Mutating a minibinder against pyridoxamine 5'-phosphate oxidase

The target was pyridoxamine 5'-phosphate oxidase from Amycolatopsis.

Target sequence: MGGSRAESLSHGECLRLLGRAGVGRVVYTKHAMPAIDLVAYTMREGAVIIRSPGDSELPAAVRNAVVAFQADRLSADLADGWTVSVVGHATEISDRTEVTELAALPELSAPPPWATSGADRFLKITVKLASGTRMGDGR

Starting binder sequence: MKTIEELREERDRATLRQLRAQKDHTDAVYAAYEEGETPESLRKAEEAKRELVRRYLEKVEAEVALREAEAQ

The predicted pose of the binder on its target:
Amino acid sequence: MGGSRAESLSHGECLRLLGRAGVGRVVYTKHAMPAIDLVAYTMREGAVIIRSPGDSELPAAVRNAVVAFQADRLSADLADGWTVSVVGHATEISDRTEVTELAALPELSAPPPWATSGADRFLKITVKLASGTRMGDGR
Amino acid sequence: MKTIEELREERDRATLRQLRAQKDHTDAVYAAYEEGETPESLRKAEEAKRELVRRYLEKVEAEVALREAEAQ
């Protein structure tokens, strides 16, 4: 926050930057308590597509809910990089053909190291609001 | 009663702490991957996740306090 070159990002810049990272965070309510889960994601047609591990409570917890989603790329001292937040409506993708296609995407086919086995489920966040900050060069 | 300026400073500090917690959590998860998923590395990742949730809520509280003060 002390960076002298912080700048706000437009909606379009936010969506473009989200396309450059493949791991983000869903912020939601689980059993009346706040929860934040690290998830693999990709951007498709302006929406965030999230791979949820098969044993995760995430799909049930966010079914047809408004959630926040965040992604970033930050230097260790937080002086350089970017952060983007999205608020949007979360739905589960249940069409079998679509699920098969998503499971085959390179950016989603290798689960992150923390993922567990089991059938994966996919969520779509339709972006309602996007905001973000670029610090330093922000590359 | 805190001033608007004091509330802005608190919001900024809470934001920085939350961003730090985000990075620490990501680093801990990737470290567990690089070092193997030992009980210790998994505990560190889970602790970082809990810290992230706590700092996120603190940031939200500071944002709300500032917004309420600015609205009167």
């Amino acid at each position: 926050m002390g960076g002298s070159r912080a700048e706000s990002l437009s909606h379009g810049e936010c969506l473009r930057l989200l396309g450059r990272a493949g791991v983000g965070r869903v912020v939601y309510t689980k059993h009346a308590m706040p929860a934040i889960d690290l998830v693999a994601y990709t951007m498709r047609e302006g929406a965030v597509i999230i791979r949820s591990p098969g044993d995760s409570e995430l799909p049930a917890a966010v079914r047809n809910a408004v959630v926040a989603f965040q992604a970033d790329r930050l230097s260790a001292d937080l002086a350089d990089g970017w952060t983007v937040s999205v608020v949007g409506h979360a739905t589960e993708i249940s069409d079998r053909t679509e699920v098969t296609e998503l499971a085959a995407l390179p950016e989603l086919s290798a689960p992150p190291p923390w993922a567990t086995s089991g059938a994966d489920r996919f969520l779509k966040i339709t972006v309602k609001l996007a905001s973000g900050t670029r610090m330093g060069d922000g590359r | 009663m805190k001033t608007i300026e004091e509330l802005r400073e608190e919001r900024d500090r809470a934001t920085l702490r939350q961003l730090r917690a985000q990075k620490d959590h990501t680093d801990a998860v990737y470290a567990a991957y690089e070092e193997g998923e030992t009980p210790e590395s998994l505990r560190k990742a889970e602790e970082a996740k809990r810290e992230l949730v706590r700092r996120y809520l603190e940031k939200v509280e500071a944002e709300v306090a500032l917004r309420e003060a600015e609205a009167q």

Every structure and binding outcome described here was predicted by computation, and none was measured.

The first variant put aspartate in place of Lys23, a residue in the binder's first helix that rested against the target's Ala76. Predicted affinity fell, and the starting design remained the parent sequence, the best so far and the basis for the next mutation. The variant could not be placed reliably on the target. A negative charge may have been unwelcome near the target's Asp72 and Asp77.

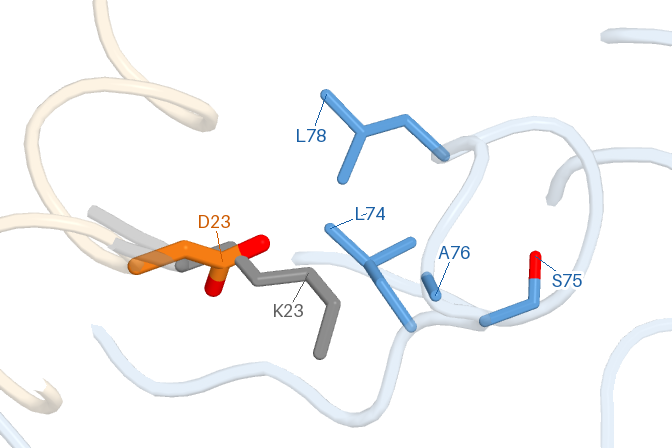
Aspartate (orange) in place of the binder's Lys23 (gray), with target residues Leu74, Ser75, Ala76 and Leu78 in blue. Dashes in these pictures mark polar contacts in a single prediction; a bond that most other predictions lack is treated as absent in the text.

In the binder's second helix, isoleucine was tried in place of Leu52, which lay against the target's Ile36. This variant underperformed in silico and was dropped. Its position on the target was uncertain. Although the two side chains are the same size, isoleucine branches closer to the backbone, which may have suited both the helix and the contact less well.

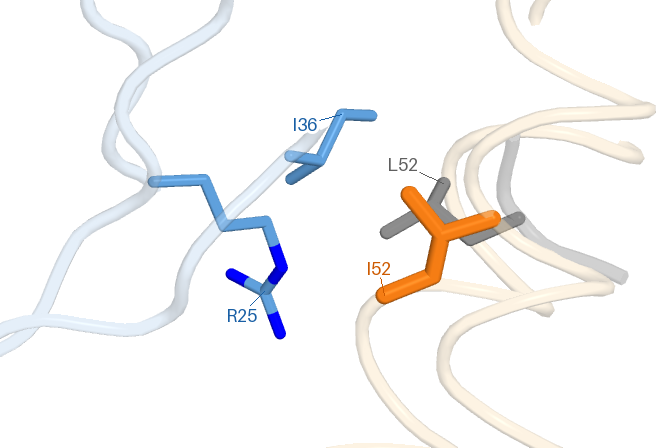
Isoleucine in place of Leu52, with the target's Arg25 and Ile36.

Next came tyrosine in place of Glu37, a binder loop residue that only grazed the target's Pro113. Computed binding went up, and the variant became the parent sequence. Tyrosine made the same marginal contact, so the contacts did not explain the gain. Removing a charge beside a nonpolar target loop was one possible contribution.

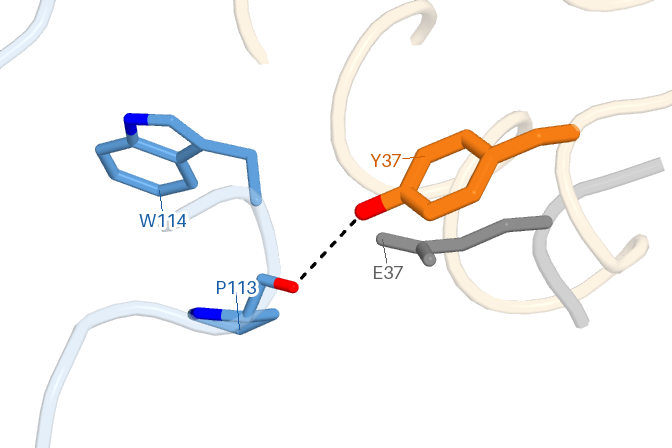
Tyrosine in place of Glu37, with the target's Pro113 and Trp114.

Glutamate was then put in place of His25, which sat in the binder's first helix just within reach of the target's Arg25 and Leu38. Predicted affinity rose, and Glu25 joined Tyr37 in the parent sequence. The new carboxylate formed a salt bridge with the target's Arg25. The gain probably came from turning a glancing contact into a pairing of opposite charges.

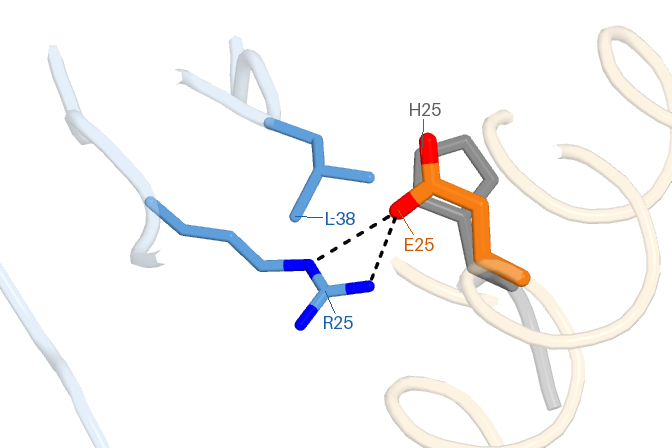
Glutamate in place of the binder's His25, with the target's Arg25 and Leu38.

Another variant carried valine in place of Leu19, a first-helix residue in contact with the target's Leu74. The mutation was predicted to be damaging and was not kept. Valine still reached the same target leucine, but its shorter side chain probably covered less nonpolar surface, and it is also less suited to a helix.

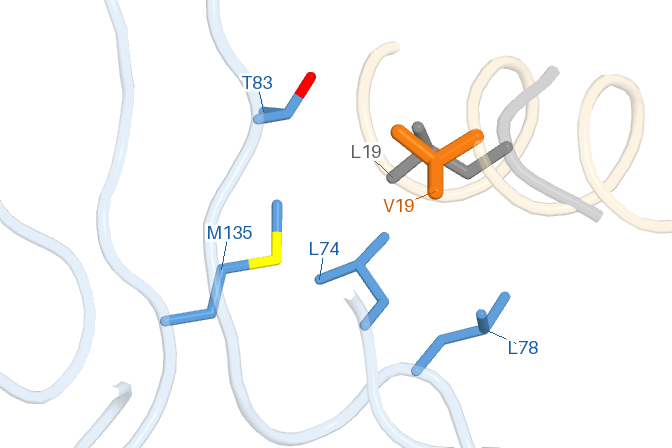
Valine in place of Leu19, with the target's Leu74, Leu78, Thr83 and Met135.

Isoleucine was tested in place of Tyr56, whose ring extended from the second helix onto the target's Val27 and Ile36. Computed binding went down sharply, so tyrosine stayed. No dependable bound arrangement emerged. These two nonpolar strand residues seemed to need the reach and breadth of a ring, which a smaller hydrophobic side chain could not supply.

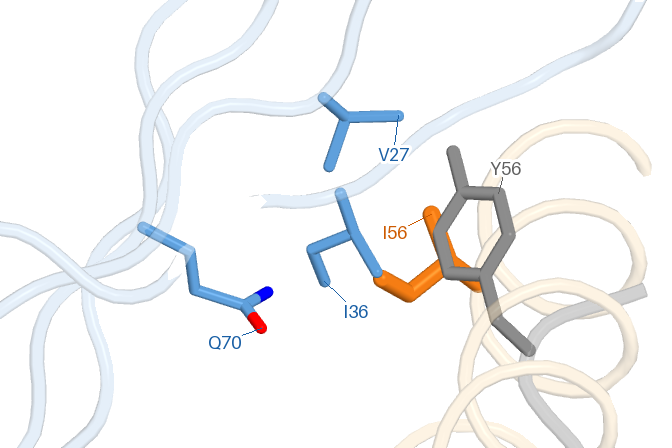
Isoleucine in place of Tyr56, with the target's Val27, Ile36 and Gln70.

Back in the binder's loop, leucine went in place of Tyr37, which in the current parent sequence leaned on the target's Trp114. Predicted affinity was essentially unchanged, and tyrosine was retained. Leucine only brushed the target's Pro113, suggesting that the contact between tyrosine and tryptophan had been worth little.

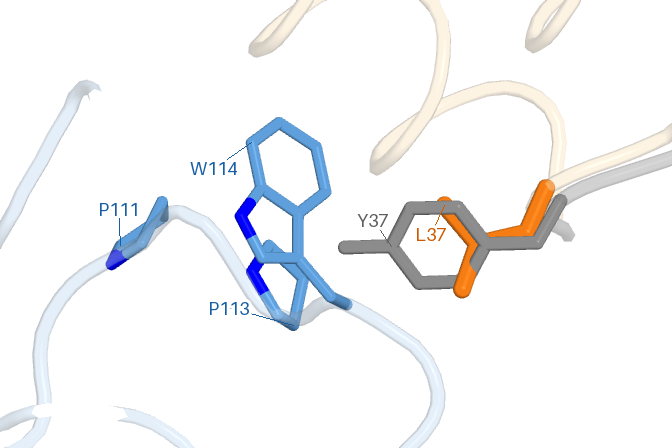
Leucine in place of Tyr37, with the target's Pro111, Pro113 and Trp114.

The next mutation placed proline in the first helix in place of Arg20, which lay along the target's Leu78. By the model, this variant was far less likely to bind, and it was discarded. It had no well-defined position on the target. Proline lacks the backbone amide hydrogen that a helix uses for hydrogen bonding, so it probably distorted the segment bearing many of the binder's contacts.

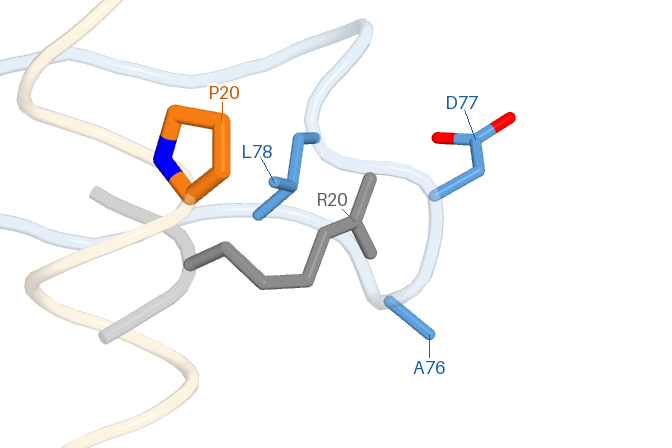
Proline in place of Arg20, with the target's Ala76, Asp77 and Leu78.

Phenylalanine in place of Tyr37 removed the hydroxyl from the loop residue that met the target's Trp114. The variant underperformed the parent sequence in silico and was set aside. Phenylalanine made only faint contact with the target's Pro113, while the binder's Tyr30 gained a contact with that proline. These changes did not explain the loss, since leucine had given up the same tryptophan contact without penalty.

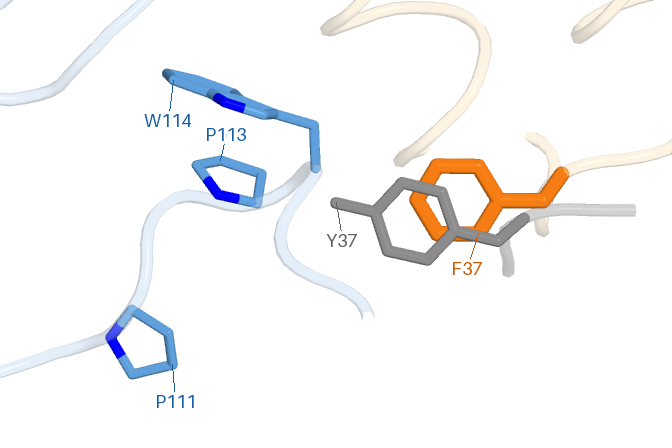
Phenylalanine in place of Tyr37, with the target's Pro111, Pro113 and Trp114.

Isoleucine was then introduced in place of Gln22. This first-helix glutamine lay against the target's Arg25, made a backbone hydrogen bond to it, and also hydrogen-bonded to the target's Asp72. Predicted affinity fell, and the mutation was rejected. Isoleucine preserved both arginine contacts, and the binder's Gln18 gained a hydrogen bond to the target's Gln70, but the bond to the aspartate was lost. Depriving that carboxylate of a polar partner was the likely cost.

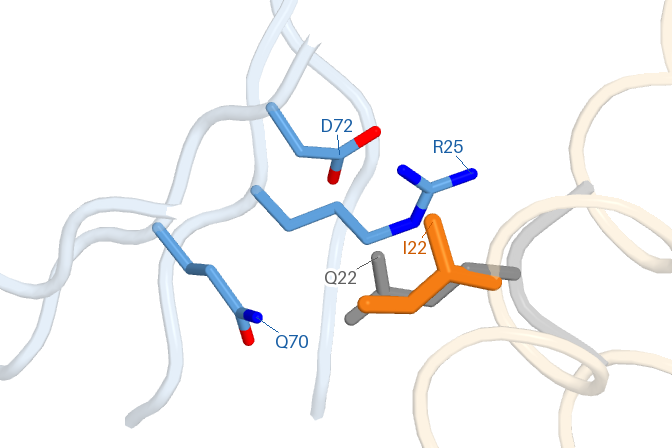
Isoleucine in place of Gln22, with the target's Arg25, Gln70 and Asp72.

Leucine in place of Gln22 altered the same link to the target's Arg25 and Asp72. Computed binding went down steeply, leaving the parent sequence as it was. The modelled complex was too uncertain for its contacts to be read. Both hydrophobic replacements pointed to a need for a polar side chain here, though why leucine fared worse than isoleucine was unclear.

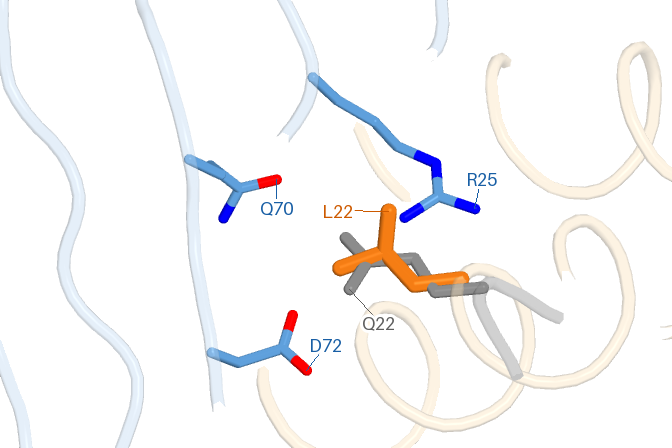
Leucine in place of Gln22, with the target's Arg25, Gln70 and Asp72.

One helical turn along, aspartate was put in place of Thr26, a hydrogen-bond partner of the target's Arg25. The mutation was predicted to be severely damaging and was not carried forward. No trustworthy binding mode was found. An acid near arginine might look attractive, but aspartate is a poor helix former, and it may also have repelled the binder's adjacent Glu25, which already paired with that arginine.

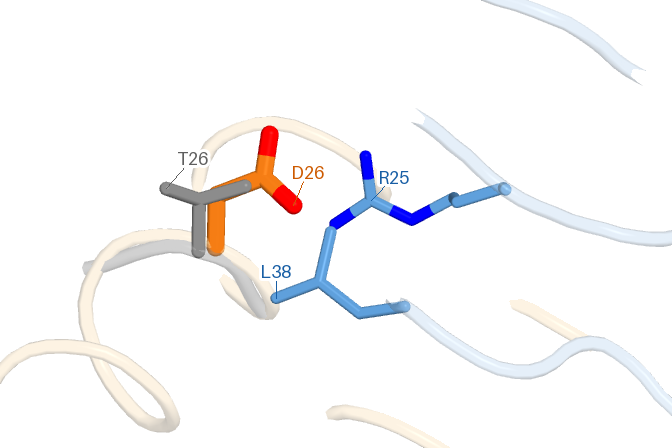
Aspartate in place of Thr26, with the variant laid onto the parent sequence's pose and the target's Arg25 and Leu38 shown.

Histidine was tried in place of Lys23, the first-helix neighbor of the target's Ala76. The change was predicted to be tolerated but brought no clear gain, so lysine remained. Histidine settled against the target's Leu74 and Leu78 instead. Taken with the aspartate variant, this suggested that the position could do without a positive charge but was ill suited to a negative one.

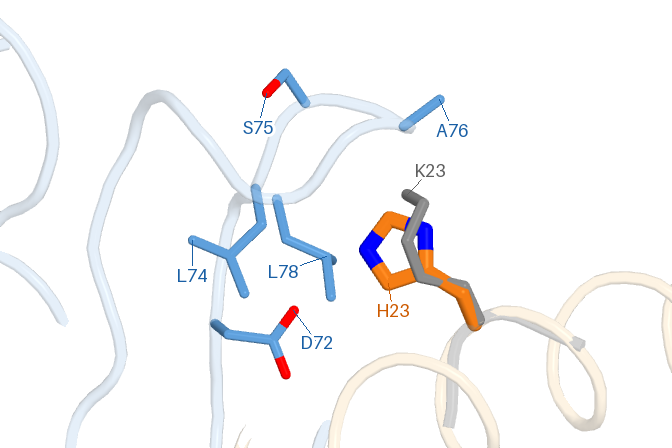
Histidine in place of Lys23, with the target's Asp72, Leu74, Ser75, Ala76 and Leu78.

Asparagine in place of Gln22 removed one methylene group from the residue that engaged the target's Arg25 and Asp72. Predicted affinity rose greatly, and this variant became the parent sequence. Asparagine kept the glutamine's contacts and added a hydrogen bond to the target's Gln70. The binder's Gln18 also bonded to that glutamine, and the binder's Leu19 gained contact with the target's Thr83. The shorter amide probably fitted this polar cluster more closely and let the neighboring turn of helix seat better.

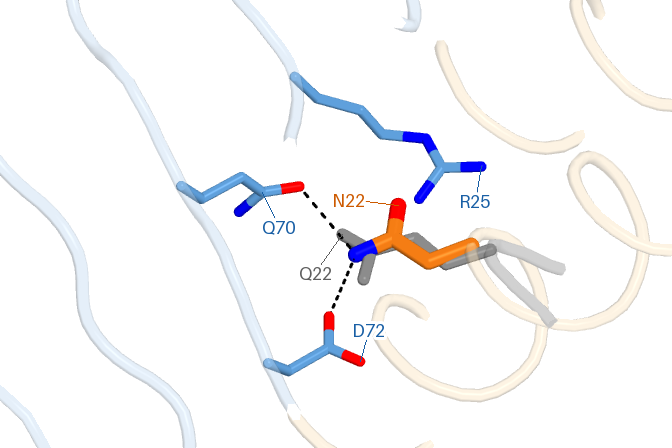
Asparagine in place of Gln22, with the target's Arg25, Gln70 and Asp72.

The following variant had lysine in place of Gln18, the first-helix residue now hydrogen-bonded to the target's Gln70. It underperformed by a wide margin in silico and was dropped. Lysine still bonded to the same partner, so the contacts did not account for the loss. A positive charge may have been poorly accommodated at a polar cluster that included the target's Arg25.

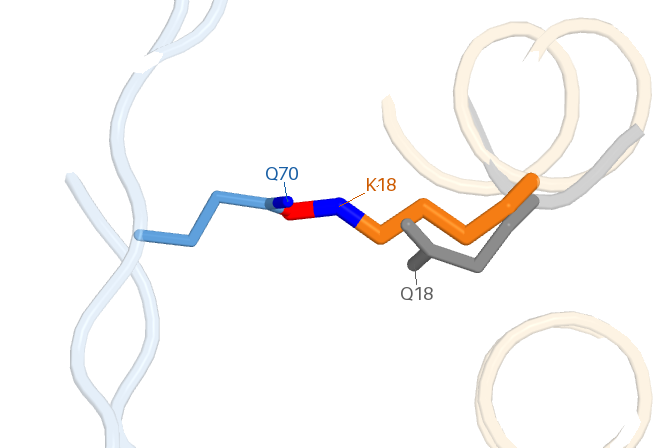
Lysine in place of Gln18, with the target's Gln70.

Tyrosine was also tested in place of Gln18, opposite the target's Gln70. The model made this variant less likely to bind, and glutamine was kept. Tyrosine maintained the hydrogen bond, but the binder's Asn22 lost its own bond to that target glutamine, and the binder's Leu19 traded the target's Thr83 for Leu78. The bulky ring seemed to disturb the fit that had come with asparagine.

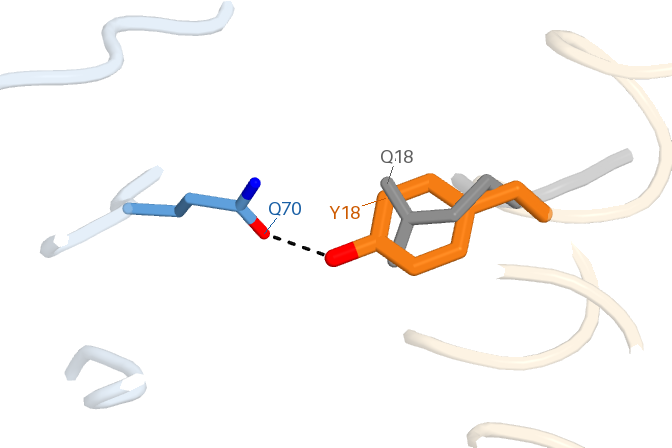
Tyrosine in place of Gln18, with the target's Gln70.

Glycine in place of Tyr37 removed a loop side chain that by now only skimmed the target's Pro113 and Trp114. Computed binding held about level, and the parent sequence was unchanged. Glycine made no consistent contact. The binder's Ala32 gained one with the target's Trp114, while the binder's Tyr33 lost its contact with the target's Pro113. A large side chain at position 37 thus appeared dispensable.

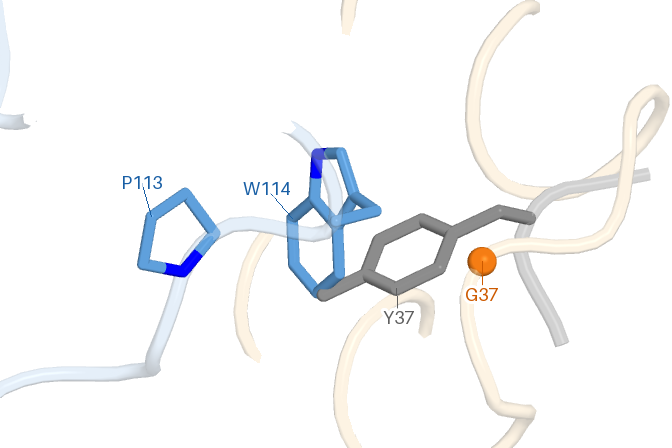
Glycine in place of Tyr37, with the target's Pro113 and Trp114.

Tryptophan in place of Tyr37 enlarged the ring at the same light contact with the target's Pro113 and Trp114. Predicted affinity stayed about the same, and tyrosine was again retained. Tryptophan pressed against the target proline, but extra packing from this loop position apparently added little.

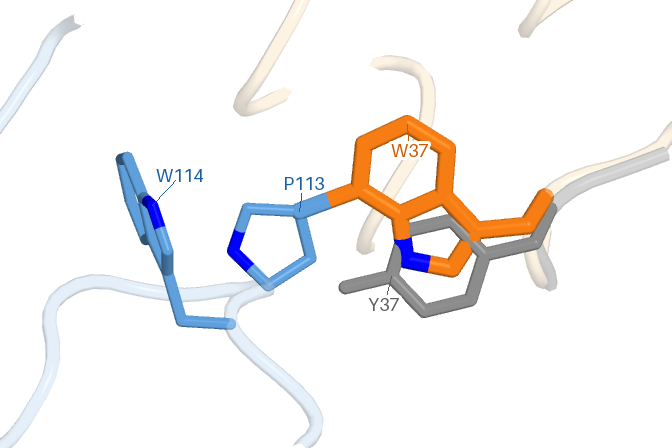
Tryptophan in place of Tyr37, with the target's Pro113 and Trp114.

The best design overall carried asparagine in place of Gln22, glutamate in place of His25 and tyrosine in place of Glu37. It far outperformed the starting design in silico, and its interface was predicted with confidence.

Final binder sequence: MKTIEELREERDRATLRQLRANKDETDAVYAAYEEGYTPESLRKAEEAKRELVRRYLEKVEAEVALREAEAQ

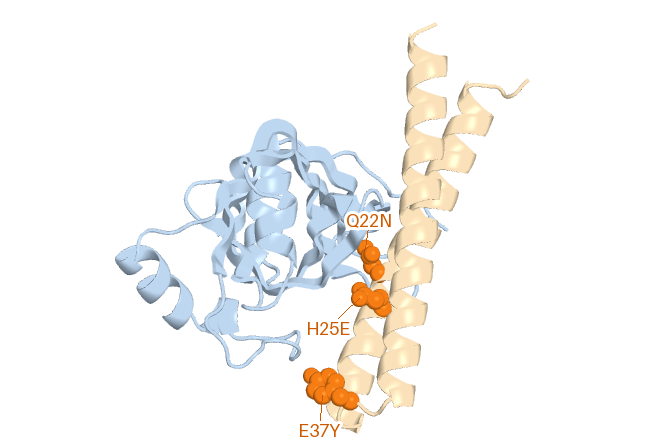
The final complex, with the target in pale blue, the binder in pale orange and the side chains that differ from the start as orange spheres.

The predictions favored a binder whose first helix met the target's Arg25, Gln70 and Asp72 with closely fitted polar groups: a short amide at Asn22, a neutral amide at Gln18, a carboxylate at Glu25 and a hydroxyl at Thr26. Around these they favored hydrophobic side chains of particular shapes, with the binder's Leu19 on the target's Leu74 and Thr83, Leu52 on the target's Ile36 and Arg25, and the Tyr56 ring across the target's Val27 and Ile36. The binder's Val29, Tyr30 and Tyr33 covered the target loop bearing Pro111, Pro113 and Trp114, although no variant tested them. Binder position 23 accepted lysine or histidine, and position 37 did about equally well with tyrosine, leucine, glycine or tryptophan, but less well with glutamate or phenylalanine.

The predictions argued against hydrophobic residues at binder position 22, lysine or tyrosine at 18, aspartate at 23 or 26, and proline within the first helix at 20. They also disfavored replacing the side chains at 19, 52 and 56 with ones that branch next to the backbone, even when the replacement was hydrophobic.